The target is the polymerase beta nucleotidyltransferase domain-containing protein of Candidatus Hakubella thermalkaliphila, possibly just one domain of it.

Target sequence: MGEKRLADKNVESGRREQQLERKSLLWRQAVTQFIDLLKETYGTNFCQAILFGSRAREDAEKVSDVDILVVLRDYRDYWAELHRVADLAYASTFDSDIPVVISAFPIRESEYYQEETPLLLNVRREGVRVG

The site spans a helical face and neighbouring strands and loops. The target's helix presents Y78, W79, L82, H83, A86, Y90 and F94, and a strand presents V101, S103, A104 and F105. Charged residues include D65, D67, R108 and E111.

The starting design, a 73-residue helical minibinder, is: EEEEEEEEEEEEEERKELYVESYFKQLIMGLRNELAEAKENGDDDLYNEYLNMLENPDDLRDYAKEFVERRMQ

A model of the two together, with the target as the first chain:
């Protein structure tokens, strides 16, 4: 179990704490499946995937989405890629019966490294590469 | 038994609402990104089209809801 999987088991842990631990394992499973689907779908056009937002900061809320930036080498139609990554996110969560939500955002590799929007500055500062 | 089914249905509905908010967020971020690109390219018609969509978020939310509900059928 990695650093984000709190391997210390608390025998006294309440139902809520056990549910949070279970959900933490499930969202990581969904992300792994999502990354696999991204690699299968995009091949060499897939550059990397970066977790950001509340999950990168370790949010213990009951239900929260998993924000993932999907860096692609290039694309012609942003909206087509938005729809495609959203569909892959649904396949890795809803279709797989994993009770988490992945919010996926495609971006060109050149934009990821060159633009300095508040979002991208935050992703570069606190984002965690997951694929 | 029946109370457990009600809680499960409520959690599923809450989850569906999160998918709608997720896709709505993706649409908004995409529109802002493409608006900036349209401005940089000097495409005034596309810029105004995207700006109009951003100014009507209820329409975007309705679109997101229909998309998510169809995908989850």

The binder's first helix supplies most of the interface, including Y19 against target Y90, F94 and V101. Its second helix reaches target W79, and its third rests on target H83, Y90 and F94. Every structure and binding outcome here is computed, and none is measured. Each mutant is made from, and compared with, the baseline, meaning the best design so far.

## Mutant 1: M29R

M29R, in the binder's first helix, seems to hurt predicted binding. The methionine lies against target F105 and L119, whereas arginine only grazes F105. Binder K25 also loses its contacts with target D67 and F105. A charged group probably suits this hydrophobic patch poorly and may disturb the lysine a turn away.

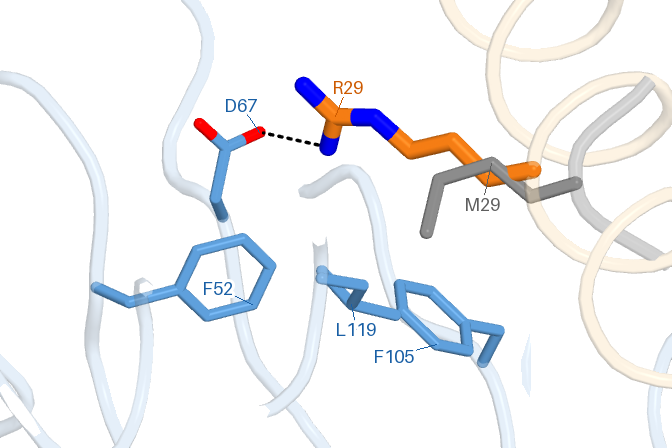
M29R, with the old side chain in gray, the new one in orange, and target F52, D67, F105 and L119 in blue. Throughout, dashed lines are the polar contacts of just the one model drawn; some don't hold up in repeat predictions, and the text doesn't count them.

## Mutant 2: K25I and Q26Y

Relative to the baseline, K25I with Q26Y is predicted to make a far poorer binder. Binder K25 forms salt bridges with target D65 and D67, while Q26 fits against target L82, A104 and F105. The mutant cannot be placed reliably on the target. Lost charge and added bulk are both plausible causes.

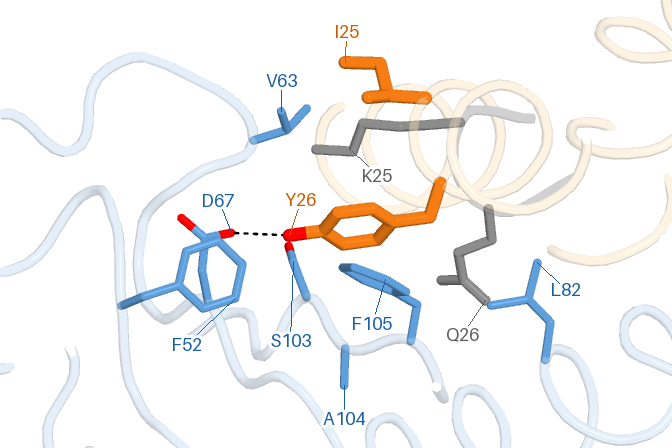
K25I and Q26Y, with target residues including D67, L82, A104 and F105.

## Mutant 3: M72P

In this model, M72P appears to leave the design worse at binding. Near the end of the third helix, methionine covers target F94, but proline makes no lasting contact. Binder Q26 also parts from target L82. Proline lacks the reach of methionine and may distort the last helical turn.

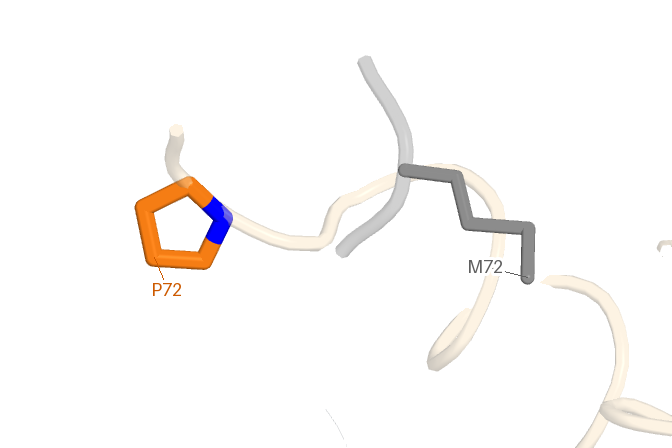
M72P, with the old binder laid onto the new pose and no target residue close enough to draw.

## Mutant 4: E34R and E37Y

Together, E34R and E37Y seem not to matter for predicted binding. Arginine keeps the contact with target Y78 and gives up W79. It hydrogen-bonds to target Y75 and pairs with E111, but sits near the like-charged R108. Tyrosine trades a salt bridge to target R108 for packing against E111 and E115. Contacts also shift earlier in the first helix. Gains and losses may cancel, and neither substitution is kept.

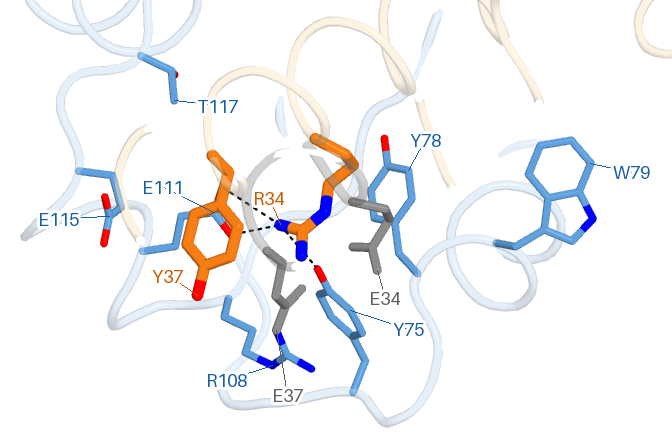
E34R and E37Y, with target residues including Y75, Y78, W79, R108, E111 and E115.

## Mutant 5: Q26R and L31I

Against the baseline, Q26R with L31I gives a much poorer predicted binder. Binder Q26 ordinarily sits between target L82 and the strand bearing F105, and binder L31 leans on target W79. No dependable arrangement of the complex emerges. Arginine may be too long or too charged for its space, though isoleucine could also contribute.

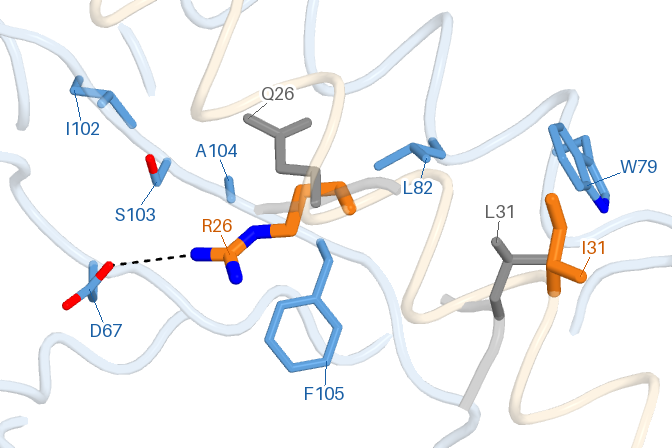
Q26R and L31I, with target residues including W79, L82, A104 and F105.

## Mutant 6: S22V and Y50L

As modelled, S22V with Y50L leaves the design worse at binding. Valine replaces the serine's hydrogen bond to target S103 with packing against D65, V101 and S103. In the second helix, leucine retains neither the tyrosine's hydrogen bond to target W79 nor its packing there. Each substitution removes a hydroxyl from the interface, and either could be responsible.

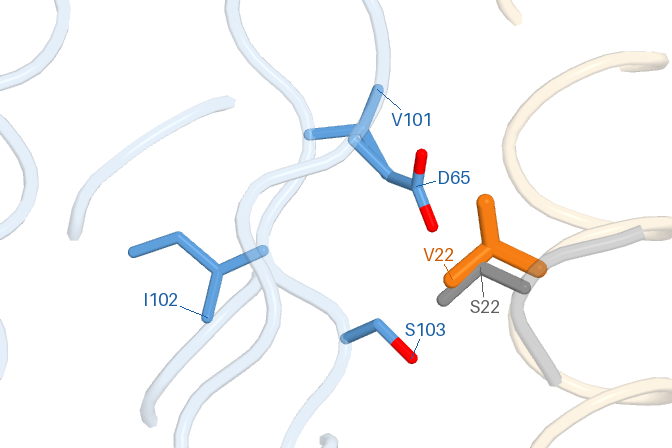
S22V, with target D65, V101, I102 and S103.

## Mutant 7: E11R and N33H

The pair E11R and N33H seems to help predicted binding. Asparagine only brushes target Y78, while histidine settles against Y78 and I107 and hydrogen-bonds to E111. Binder R15 gains contact with target F94, and binder Q26 loses target L82.

A polar ring plausibly suits this mix of aromatic and acidic neighbours. Binder position 11 has no persistent contact before or after, but arginine could stabilize its glutamate-rich stretch of helix, so the credit cannot be divided. Both substitutions enter the baseline.

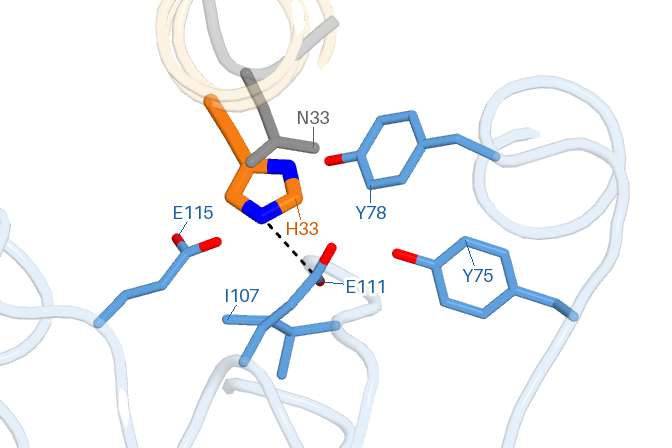
N33H, with target Y75, Y78, I107, E111 and E115.

## Mutant 8: K25R and E37L

Relative to the new baseline, K25R with E37L makes a far poorer binder in prediction. Arginine holds the salt bridge to target D65 but loses D67 and F105. Leucine exchanges the bridge to target R108 for contact with E111, E115 and T117. Although some contacts form elsewhere, binder H33 loses its packing against target Y78 and its hydrogen bond to E111. The cost may be spread along the helix.

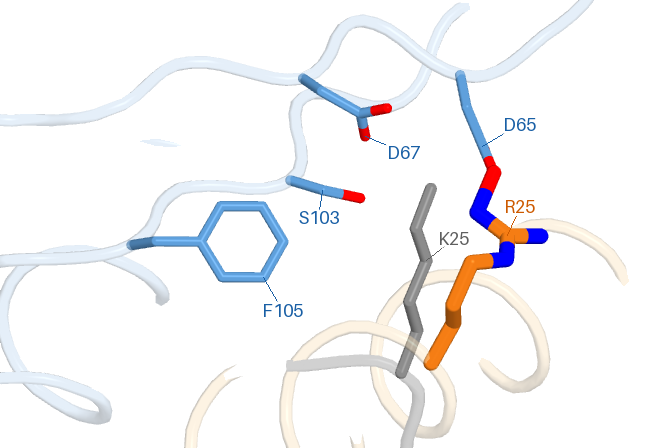
K25R, with target D65, D67, S103 and F105.

## Mutant 9: M29V

In this model, M29V appears to leave the design better at binding. In the baseline, methionine touches target F52, F105 and L119. Valine touches only F105, and binder H33 loses target I107, so the contacts do not explain the gain. A compact hydrophobic side chain may cover F105 with less loss of freedom than methionine, and without the charge that arginine brings. V29 is carried forward.

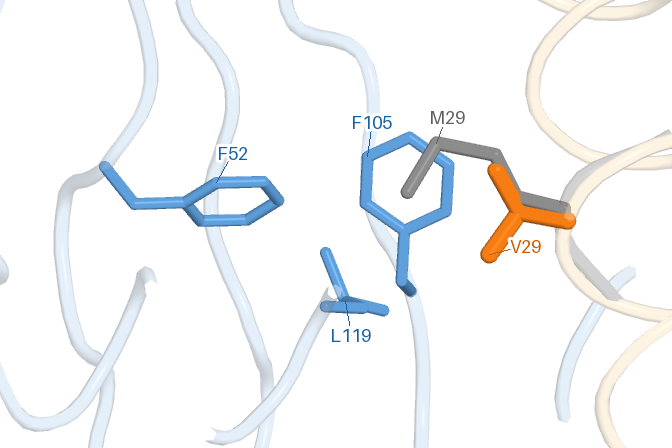
M29V, with target F52, F105 and L119.

## Mutant 10: K25H

K25H seems to weaken predicted binding. Lysine bridges to target D65 and D67 and lies along F105, while histidine loses the bridges and only skims the ring. Histidine is shorter and mostly neutral, so this single substitution suggests that the position needs both reach and positive charge.

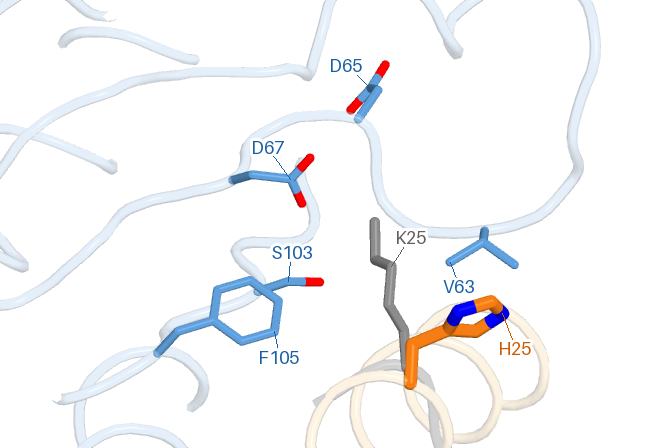
K25H, with target V63, D65, D67, S103 and F105.

## Mutant 11: V29T and Y50D

Compared with the baseline, V29T with Y50D is expected to make a far poorer binder. Threonine still meets target F105, but aspartate loses the tyrosine's packing and hydrogen bond with target W79. That loss is the more visible explanation and echoes Y50L. However, a hydroxyl beside the hydrophobic F105 may carry its own penalty.

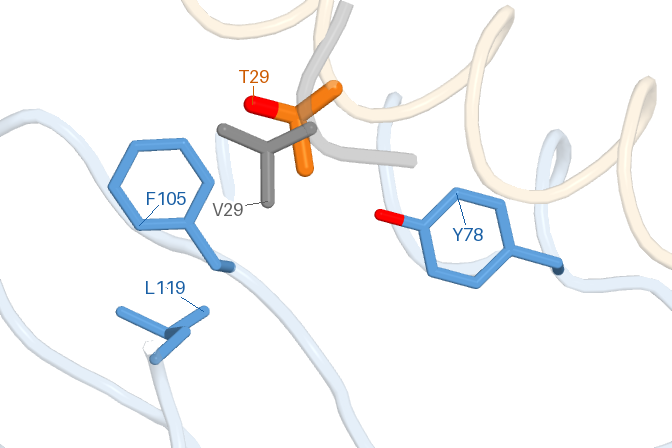
V29T, with target Y78, F105 and L119.

## Mutant 12: Q26N

In the computed complex, Q26N appears to leave the design much worse at binding. Glutamine lies across target S103, A104 and F105 and hydrogen-bonds to the A104 backbone. Asparagine keeps that bond, adds one to S103 and packs against L82 and F105. Binder K25 loses target F105, while binder L18 gains target V101.

These contacts hardly account for so large a drop. Reaching the same backbone with a shorter side chain may pull the helix out of its preferred position.

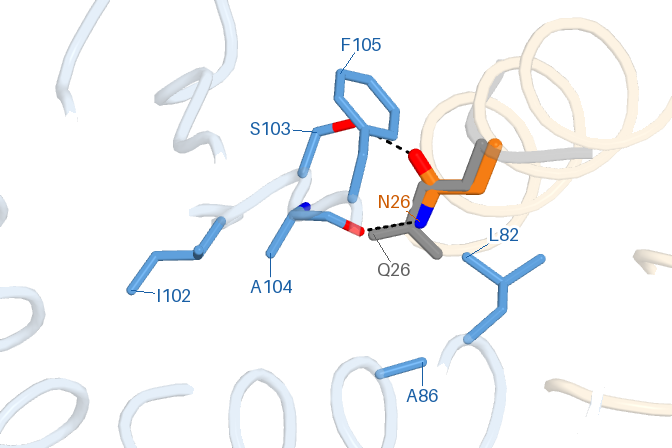
Q26N, with target L82, A86, I102, S103, A104 and F105.

## Mutant 13: S22L and M72Y

S22L with M72Y seems to hurt predicted binding severely. In the baseline, serine hydrogen-bonds to target S103 and methionine rests on target F94. The mutant's placement is too uncertain to read contacts from. Leucine may crowd the close approach to the target's strand, but its effect cannot be separated from the tyrosine's.

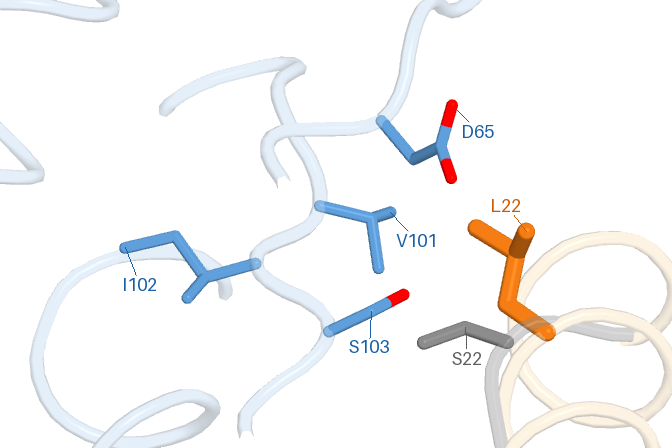
S22L, with target D65, V101, I102 and S103.

## Mutant 14: S22L and K25R

Relative to the baseline, S22L with K25R yields a far poorer predicted binder. These positions lie a turn apart, where the original side chains bond to target S103, D65 and D67. Again no trustworthy complex forms. Enlarging both probably overfills a closely fitted polar patch.

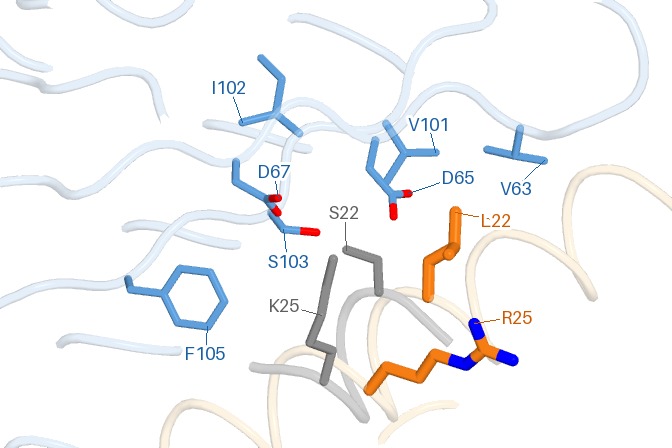
S22L and K25R, with target residues including D65, D67, V101, S103 and F105.

## Mutant 15: K25R and Q26F

In this model, K25R with Q26F appears to leave the design far worse at binding. The lysine that pairs with target D65 and D67 is replaced, as is the glutamine that bonds to the target's A104 backbone, and the binding geometry is unresolved. A phenylalanine side chain cannot supply that hydrogen bond, which may be part of the cause.

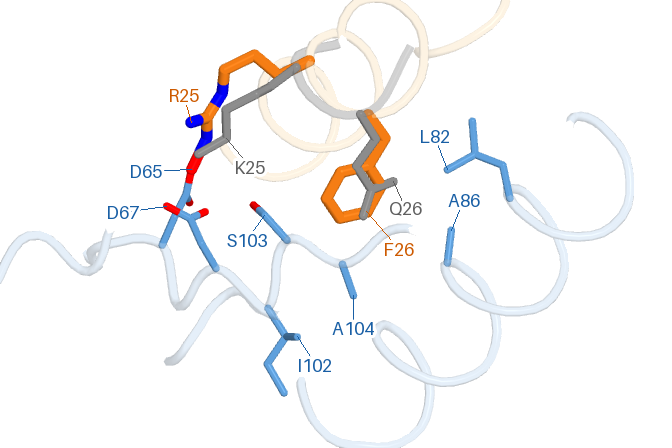
K25R and Q26F, with target residues including D65, D67, L82, S103 and A104.

## Mutant 16: E34D and M72E

E34D with M72E seems to do great harm to predicted binding. Aspartate stays against target Y78 but meets W79 through a hydrogen bond instead of packing. Binder Y50 loses its hold on that tryptophan as binder L27 gains contact with it, and binder Q26 stops packing against target A104. Glutamate at position 72 abandons target F94. Poorer coverage of either aromatic patch could explain the result.

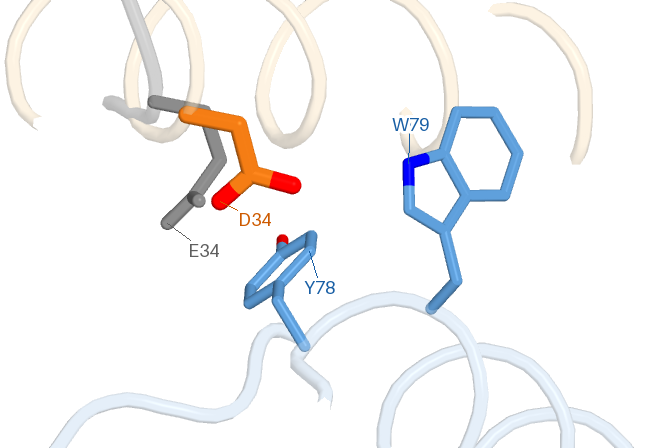
E34D, with target Y78 and W79.

## Mutant 17: Y23V and K25R

Set against the baseline, Y23V with K25R is computed to make a much poorer binder. Tyrosine hydrogen-bonds to target H83 and touches A86, whereas valine holds neither, and binder F67 also loses target Y90. Arginine keeps the bridges to target D65 and D67 but not the contact with F105. Preserving those charge pairs is apparently not enough when nearby packing is lost.

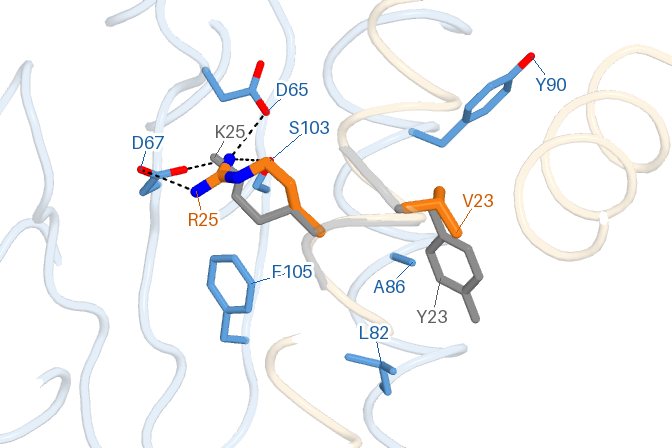
Y23V and K25R, with target residues including D65, D67, A86, Y90 and F105.

## Mutant 18: Y23F and E34Q

In this model, Y23F with E34Q appears to leave the design better at binding. Phenylalanine gives up the hydrogen bond to target H83 and nestles against L82, H83 and A86. Glutamine keeps the packing against target Y78 and W79 without the negative charge. In the binder's third helix, Y63 gains target H83 and M72 gains target Y90.

Removing the hydroxyl may let the ring seat more closely, and a neutral amide may better suit aromatic neighbours. Neither substitution is tested alone, and both are kept.

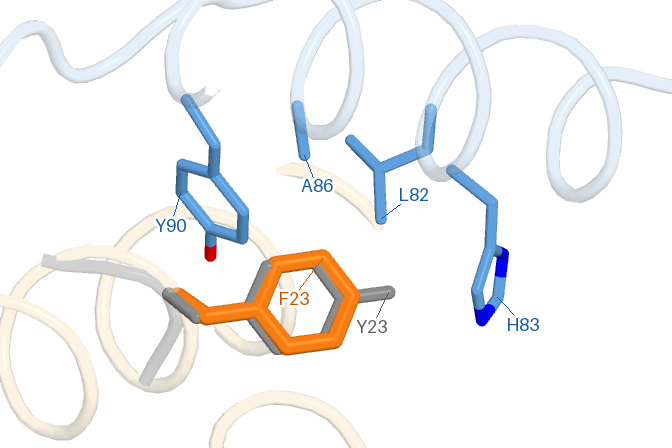
Y23F, with target L82, H83, A86 and Y90.

## The resulting design

The best design overall is mutant 18, which carries E11R, Y23F, M29V, N33H and E34Q. It is predicted to bind far better than the starting design, and its interface is modelled with confidence.

Final sequence: EEEEEEEEEEREEERKELYVESFFKQLIVGLRHQLAEAKENGDDDLYNEYLNMLENPDDLRDYAKEFVERRMQ

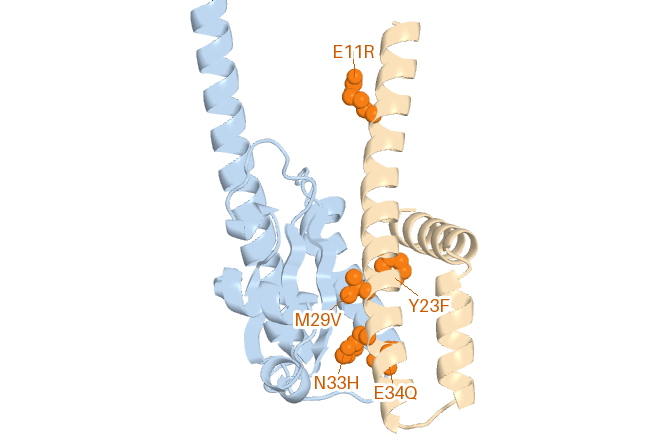
The whole final complex, with the target in pale blue, the binder in pale orange and the side chains that differ from the start as orange spheres.

## What this target wants

Along the target's strands, the predictions favor closely sized polar side chains on the binder: K25 for target D65, D67 and F105, Q26 for the target's A104 backbone and, less certainly, S22 for target S103. Beside them, binder position 29 does best with a compact hydrophobic valine against target F105.

On the target's helix, the predictions favor aromatic and other neutral packing. Binder F23 meets target L82, H83 and A86, and binder H33 joins target Y78 to E111. Binder L31, Q34 and Y50 surround target W79, while binder M72 covers target Y90 and F94. Most of these preferences rest on paired substitutions. Binder Y19, F67 and R71 also gather around target Y90, with R71 bridging to target D87 and D95, but no mutant tests them.

The predictions argue against shortening binder Q26, putting histidine at 25, or introducing arginine at 29 or proline at 72. Paired substitutions also warn against bulk at 22 or 26 and against removing the ring at 23 or 50. K25R looks conservative, yet every mutant carrying it has far weaker predicted binding, although it never appears alone. Binder positions 34 and 37 show some latitude, accepting arginine and tyrosine together with little predicted change.